Client: The target is acyl-CoA thioesterase from Stenotrophomonas maltophilia.

Target sequence: MMPRGVRDLALILRRYEMDFLRQIQAGHEVRIETRIESIDRSSLSIVQQAFQFEPLVASGRCVMVHFDYTTNASREIDAEQRQALSVLFTEEHAQSLRGTSARAAEA

Starting minibinder: QLIINLDNFESNKDALKELAKKLDAEAELEIKDGFIIITVRQKKSSNKILLLAFYFALVVAKGEVDFSEFLQ

In silico complex, binder last:
């Protein structure tokens, strides 16, 4: 039975960068895709891309930190939590990341 | 436990739709092939709905954060 460790995973936003690349037209759909780029010891790197029609209209990259409010400090993301977060990786994403993030492959 | 599960997914989907309506927009939520996908359509061009969608995708990924706390 899977533990509920991710429910206790308090994440705070440490850094967010956003680029607005094209003007967004009202009345038409914007599709926003969000995925995890990497999982470090106590943080997540997340990439977001927004598309309208075909071109990318905005992008975001952020770092969220696992945080323990009782100690007021960052906290390790353990193996069970990493496994639970892996649903936001595809096999294609995982293979693409192996060459640049060998540490993530050990998890 | 995976933050995003089927029970929470329907609740998060409804919450996104309600928040989008408050900003005079329509929104849908989907999880596919390792992505959290949010589709929005707004009647007036505004970067607020993009920021809301970016934040909401992070909440869905975590599953435990009340969306209203971020918007305070």
């Amino acid at each position: 039975m899977m533990p509920r460790g991710v429910r206790d995973l308090a994440l705070i936003l440490r850094r967010y960068e956003m680029d607005f690349l094209r003007q967004i037209q009202a009345g038409h759909e914007v599709r926003i895709e969000t995925r995890i780029e990497s999982i470090d010891r106590s943080s997540l790197s997340i990439v977001q891309q927004a598309f309208q029609f075909e071109p990318l209209v905005a992008s975001g990259r952020c770092v969220m930190v696992h945080f323990d409010y009782t100690t007021n400090a960052s906290r390790e993301i353990d193996a069970e939590q990493r496994q639970a977060l892996s649903v936001l990786f595809t096999e294609e994403h995982a293979q693409s990341l192996r060459g640049t993030s060998a540490r993530a492959a050990e998890a | 436990q995976l933050i995003i599960n089927l029970d929470n997914f329907e609740s998060n989907k409804d919450a996104l739709k309600e928040l989008a309506k408050k900003l005079d927009a329509e929104a849908e939520l989907e999880i596919k092939d390792g992505f959290i996908i949010i589709t929005v359509r707004q009647k007036k061009s505004s970067n607020k709905i993009l920021l809301l969608a970016f934040y909401f995708a992070l909440v869905v990924a975590k599953g435990e954060v009340d969306f209203s706390e971020f918007l305070q």

Consultant: The structures here are modeled, so every effect on binding is a prediction rather than a measurement.

Client: What does I36W+E64Y do to the binder?

Consultant: Predicted binding is weaker. In the parent, I36 on the second strand forms a backbone hydrogen bond with target T34 and rests against target L88, while E64 on the second helix grazes target V6. The larger rings may not fit, but the design has no reliable placement to show this.

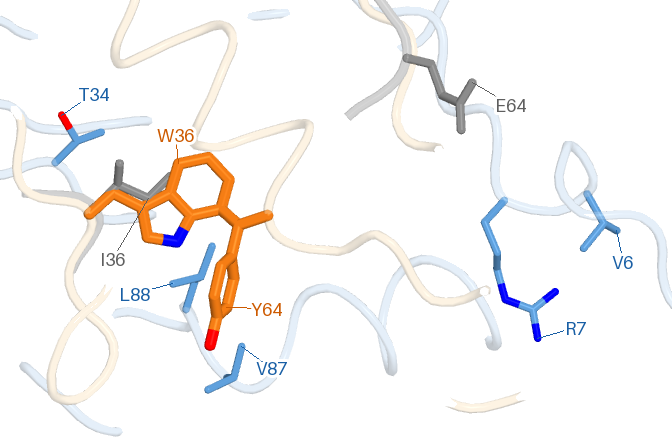
I36W+E64Y near target V6, R7, T34, V87 and L88, with old side chains gray, new ones orange and target residues blue. In every panel, a dashed line is a polar contact in that particular model; only those that persist from model to model count as bonds in the text.

Client: And I3L+S45P?

Consultant: Predicted binding is essentially unchanged, so the parent stays. Binder position 3 loses a faint contact with target L85. Proline at 45 trades serine's hydrogen bond to the target I24 backbone for contact with target A26, suggesting that this loop bond is replaceable.

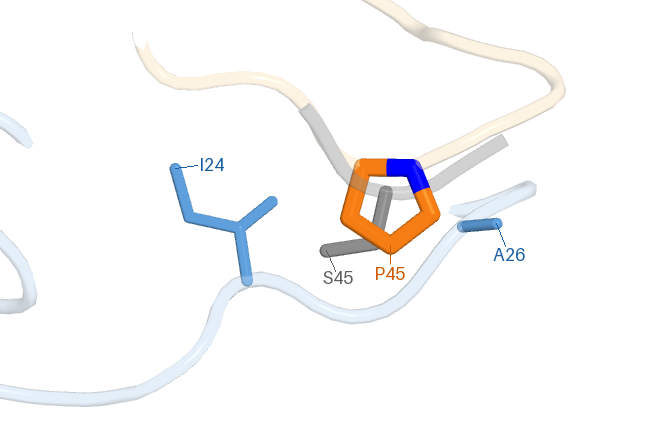
S45P beside target I24 and A26, with the old binder laid onto the new pose.

Client: What about I4W+I37W?

Consultant: The predicted effect is negative. The parent's I4 brushes target L88, and its I37 lies against target R31. With both tryptophans, the binder's placement becomes uncertain. Crowding is plausible, but neither swap can be singled out.

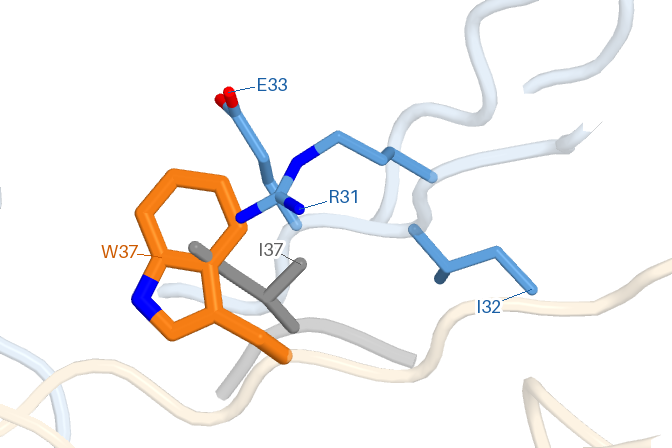
I37W beside target R31, I32 and E33.

Client: How does F35V+E64Q fare?

Consultant: Predicted binding is much stronger, and this design becomes the parent. Binder V35 keeps phenylalanine's contacts with target E33 and R35, while Q64 meets target M2 instead of grazing V6. Valine generally suits strands, and glutamine removes a negative charge; either could contribute.

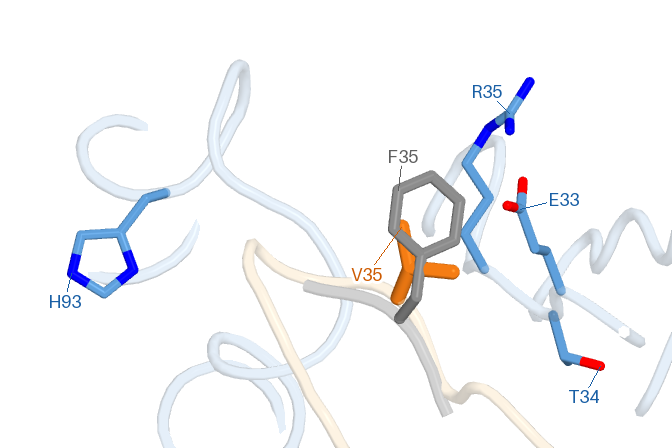
F35V with target E33, T34, R35 and H93.

Client: What happens with Q42P+N47I?

Consultant: Binding is predicted to weaken. Binder P42 retains the backbone bond to target G27, and I47 still touches target F20, but the binder shifts and its V40 loses target I32. Proline's rigid backbone may distort the strand, though the swaps are not separated.

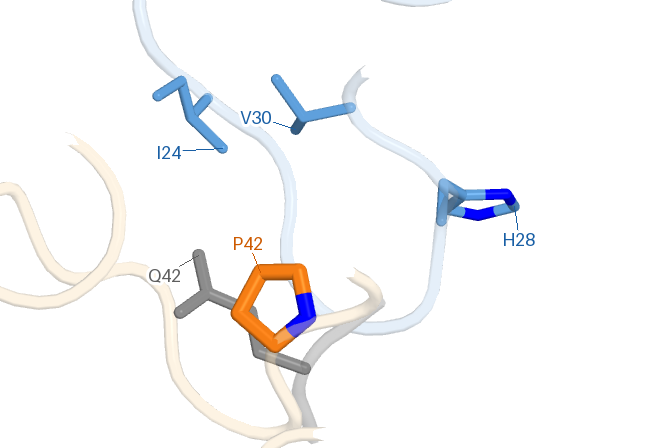
Q42P near target I24, H28 and V30.

Client: And V35I+A57L?

Consultant: The predicted effect is strongly negative. The parent's V35 touches target E33 and R35, and its A57 sits against target T34; the new design has no dependable bound arrangement. Since position 35 accommodates phenylalanine in the starting design, crowding by leucine at 57 seems the likelier cause.

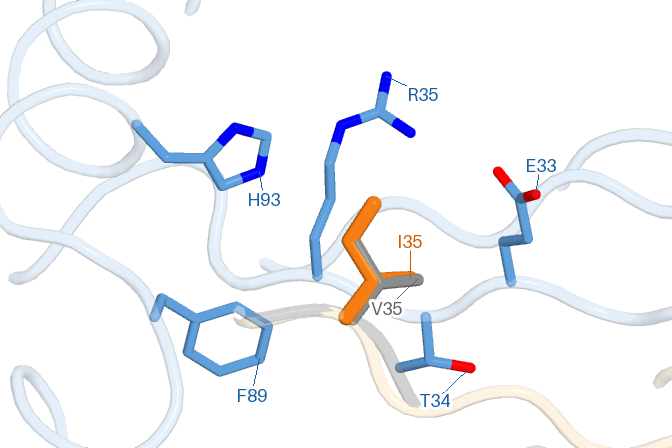
V35I with target E33, T34, R35, F89 and H93.

Client: What comes of Q1N+F54I?

Consultant: Much weaker predicted binding, with no convincing placement. The parent's Q1 has no lasting target contact, whereas its F54 nestles among target M18, I32, Q48, A50 and A58, and its backbone hydrogen-bonds to Q48. Isoleucine probably cannot fill the space the ring occupies.

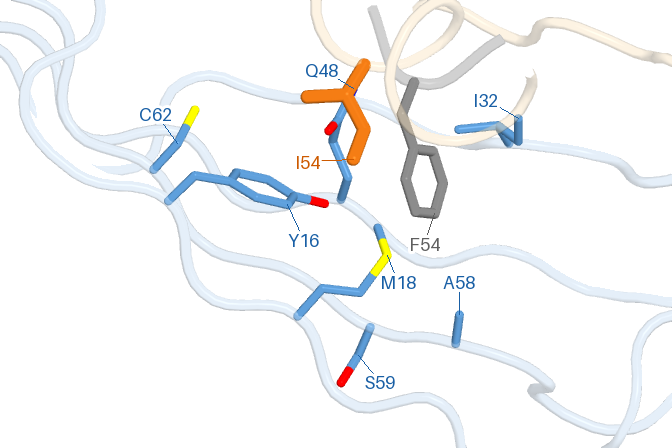
F54I among target Y16, M18, I32, Q48 and A58.

Client: How about I36L+L50K?

Consultant: Predicted binding is far weaker, and the design cannot be placed reliably. Leucine keeps binder position 36 hydrophobic where the parent meets target T34 and L88. Lysine, however, replaces a leucine lying against target F20, I24 and I32. Burying a charge there is the more plausible problem.

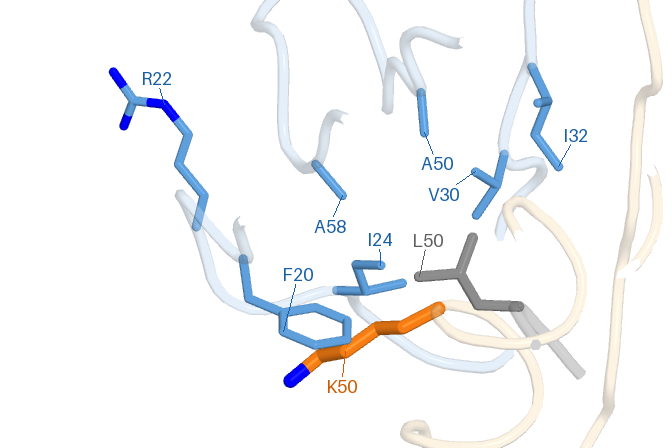
L50K among target F20, I24, V30 and I32.

Client: What does L2N+A61I do?

Consultant: The predicted effect is strongly positive, making this the parent. Binder position 2 has no steady contact either way. A61 only skims target I46, L85 and L88, while I61 settles against I46, so better hydrophobic filling is a likely, though not isolated, cause. Binder Q64 also gains a hydrogen bond to the target A84 backbone, while some packing against target R35, M64 and L11 is lost.

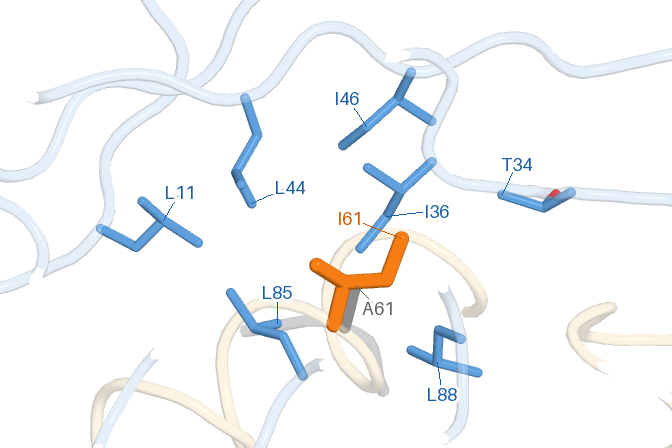
A61I among target L11, I36, L44, I46, L85 and L88.

Client: And N47I+V65A?

Consultant: The predicted effect is neutral, so the parent stays. Binder position 47 lets go of target F20, while A65 keeps valine's contacts with target L11 and L85. Binder D66 loses target A10 and L11, but new contacts with target A84 and V87 may compensate.

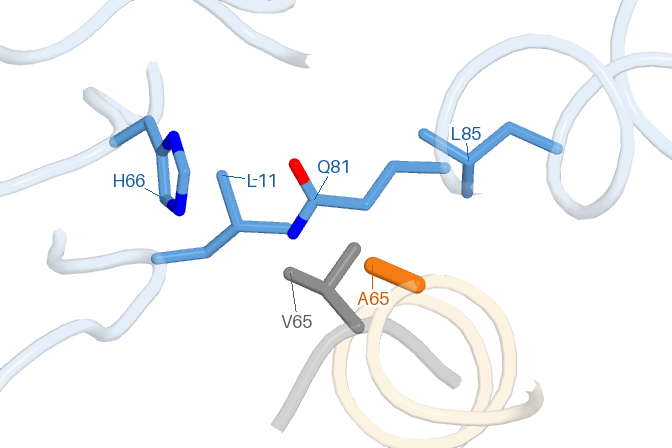
V65A near target L11, H66, Q81 and L85.

Client: What about F54W+Q64L?

Consultant: Predicted binding is weaker. Binder W54 keeps most of phenylalanine's neighbors, adding target F20 and losing S59. Binder L64 touches target L85 and L88 but gives up the bond to A84, and binder D66 loses its contacts. The larger ring may fit less comfortably, though the contacts do not settle the cause.

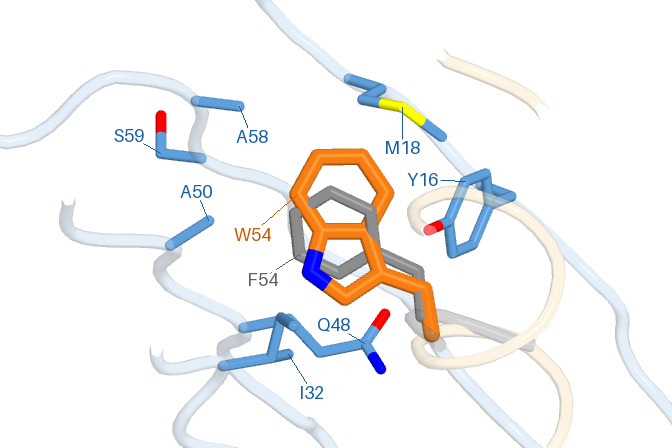
F54W among target M18, I32, Q48, A50, A58 and S59.

Client: How does I37L+Q64I compare?

Consultant: Predicted binding stays about level, and neither swap is kept. Binder L37 meets target R31 as isoleucine does. Binder I64 replaces the hydrogen bond to target A84 with packing against A84 and L85, and the bonds to the target L11 backbone disappear too. These hydrogen bonds therefore seem dispensable.

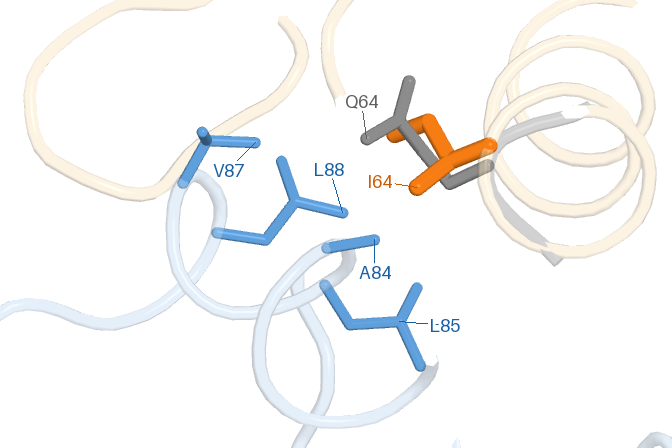
Q64I beside target A84, L85, V87 and L88.

Client: And I61K+Q64E?

Consultant: This pair has a negative predicted effect. Binder K61 leaves target I46 and only brushes target M1 and M2, while E64 loses target A84 and L88. The whole binder shifts, shedding other helix contacts. Charged side chains probably suit this hydrophobic patch poorly.

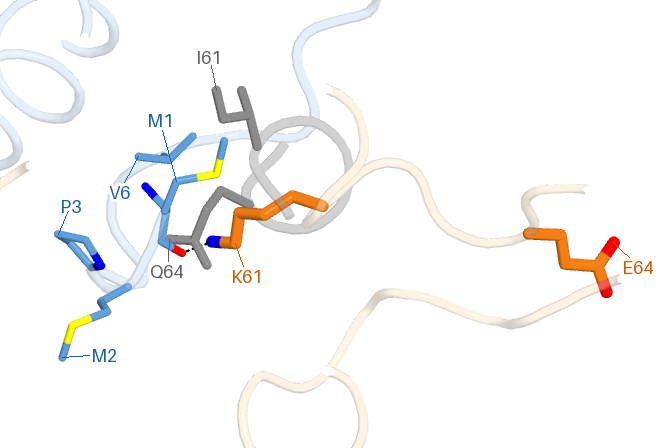
I61K+Q64E near target M1, M2, P3 and V6, with the old binder laid onto the new pose.

Client: What happens with I61T+E69A?

Consultant: Binding is expected to be weaker. Binder T61 still reaches target I46 and adds target I36, A69 loses a glancing contact with target G5, and D66 loses target A10 and L11. Smaller, polar threonine may match these hydrophobic neighbors less well, although its effect is not isolated.

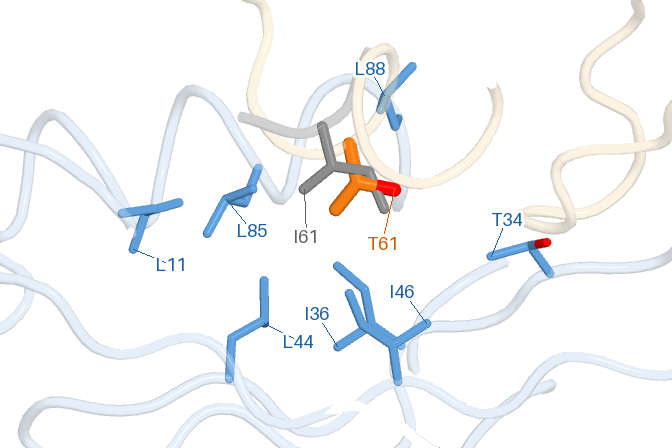
I61T among target L11, I36, L44, I46, L85 and L88.

Client: How about T39E+R41N?

Consultant: There is little change in predicted binding, so the parent stands. Binder N41 keeps arginine's contacts with target G27 and H28. Binder E39 stays against target E29, now bringing like charges together, and adds target R31, whose positive charge may offset the repulsion.

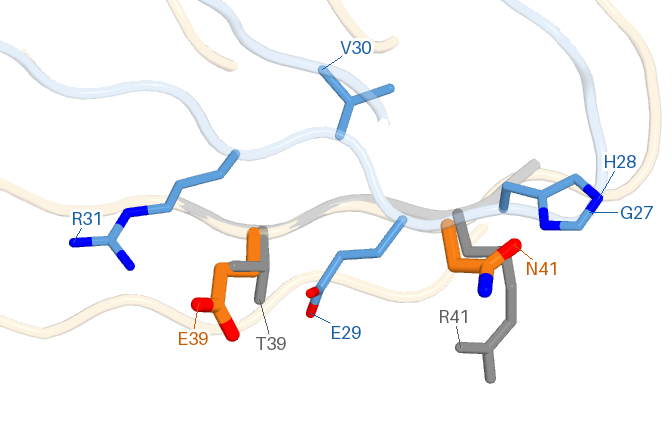
T39E+R41N along target G27, H28, E29, V30 and R31.

Client: And Q42R+E69R?

Consultant: Predicted binding is about the same, and the parent is retained. Binder R42 preserves the backbone bond to target G27. Where E69 grazes target G5, R69 forms a salt bridge with target D78 and touches Q81, but also approaches target R75. That repulsion, or binder V40's lost packing against target V30 and I32, may cancel any benefit.

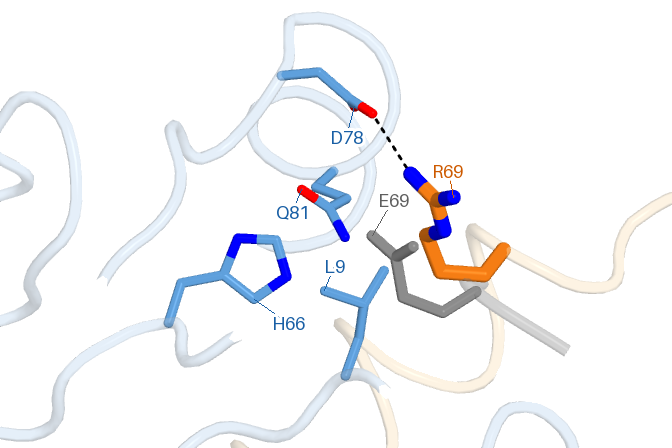
E69R near target L9, H66, D78 and Q81.

Client: Which design is best overall?

Consultant: The one carrying L2N+F35V+A61I+E64Q, with much stronger predicted binding than the start and a confidently modeled interface.

Its sequence: QNIINLDNFESNKDALKELAKKLDAEAELEIKDGVIIITVRQKKSSNKILLLAFYFALVVIKGQVDFSEFLQ

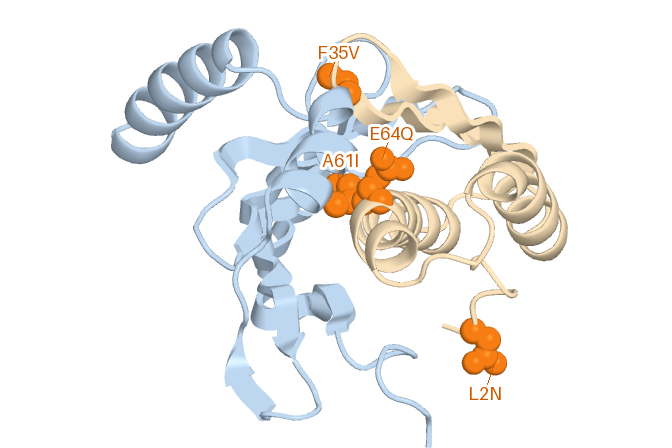
The whole final complex, with the target pale blue, the binder pale orange and side chains that differ from the start as orange spheres.

Client: What does this target want from a binder?

Consultant: The predictions favor a paired strand beside a hydrophobic helix face. Binder positions 36, 38, 40 and 42 form backbone bonds with target T34, I32, V30 and G27. Along that strand, the best design has valine at 35, while 37 accepts leucine and 39, 41 and 42 tolerate other polar side chains.

On the helix, they favor leucine at 50 against target F20, I24 and I32, phenylalanine at 54 by target M18 and Q48, small alanine at 57 against target T34, and isoleucine at 61 against target I46. Uncharged glutamine or isoleucine suits binder position 64.

They disfavor designs with lysine at 50 or 61, threonine at 61, isoleucine or tryptophan at 54, extra bulk at 57, tryptophan at 36 or 37, or proline at 42. Because every swap comes with a partner, each of these preferences remains an inference.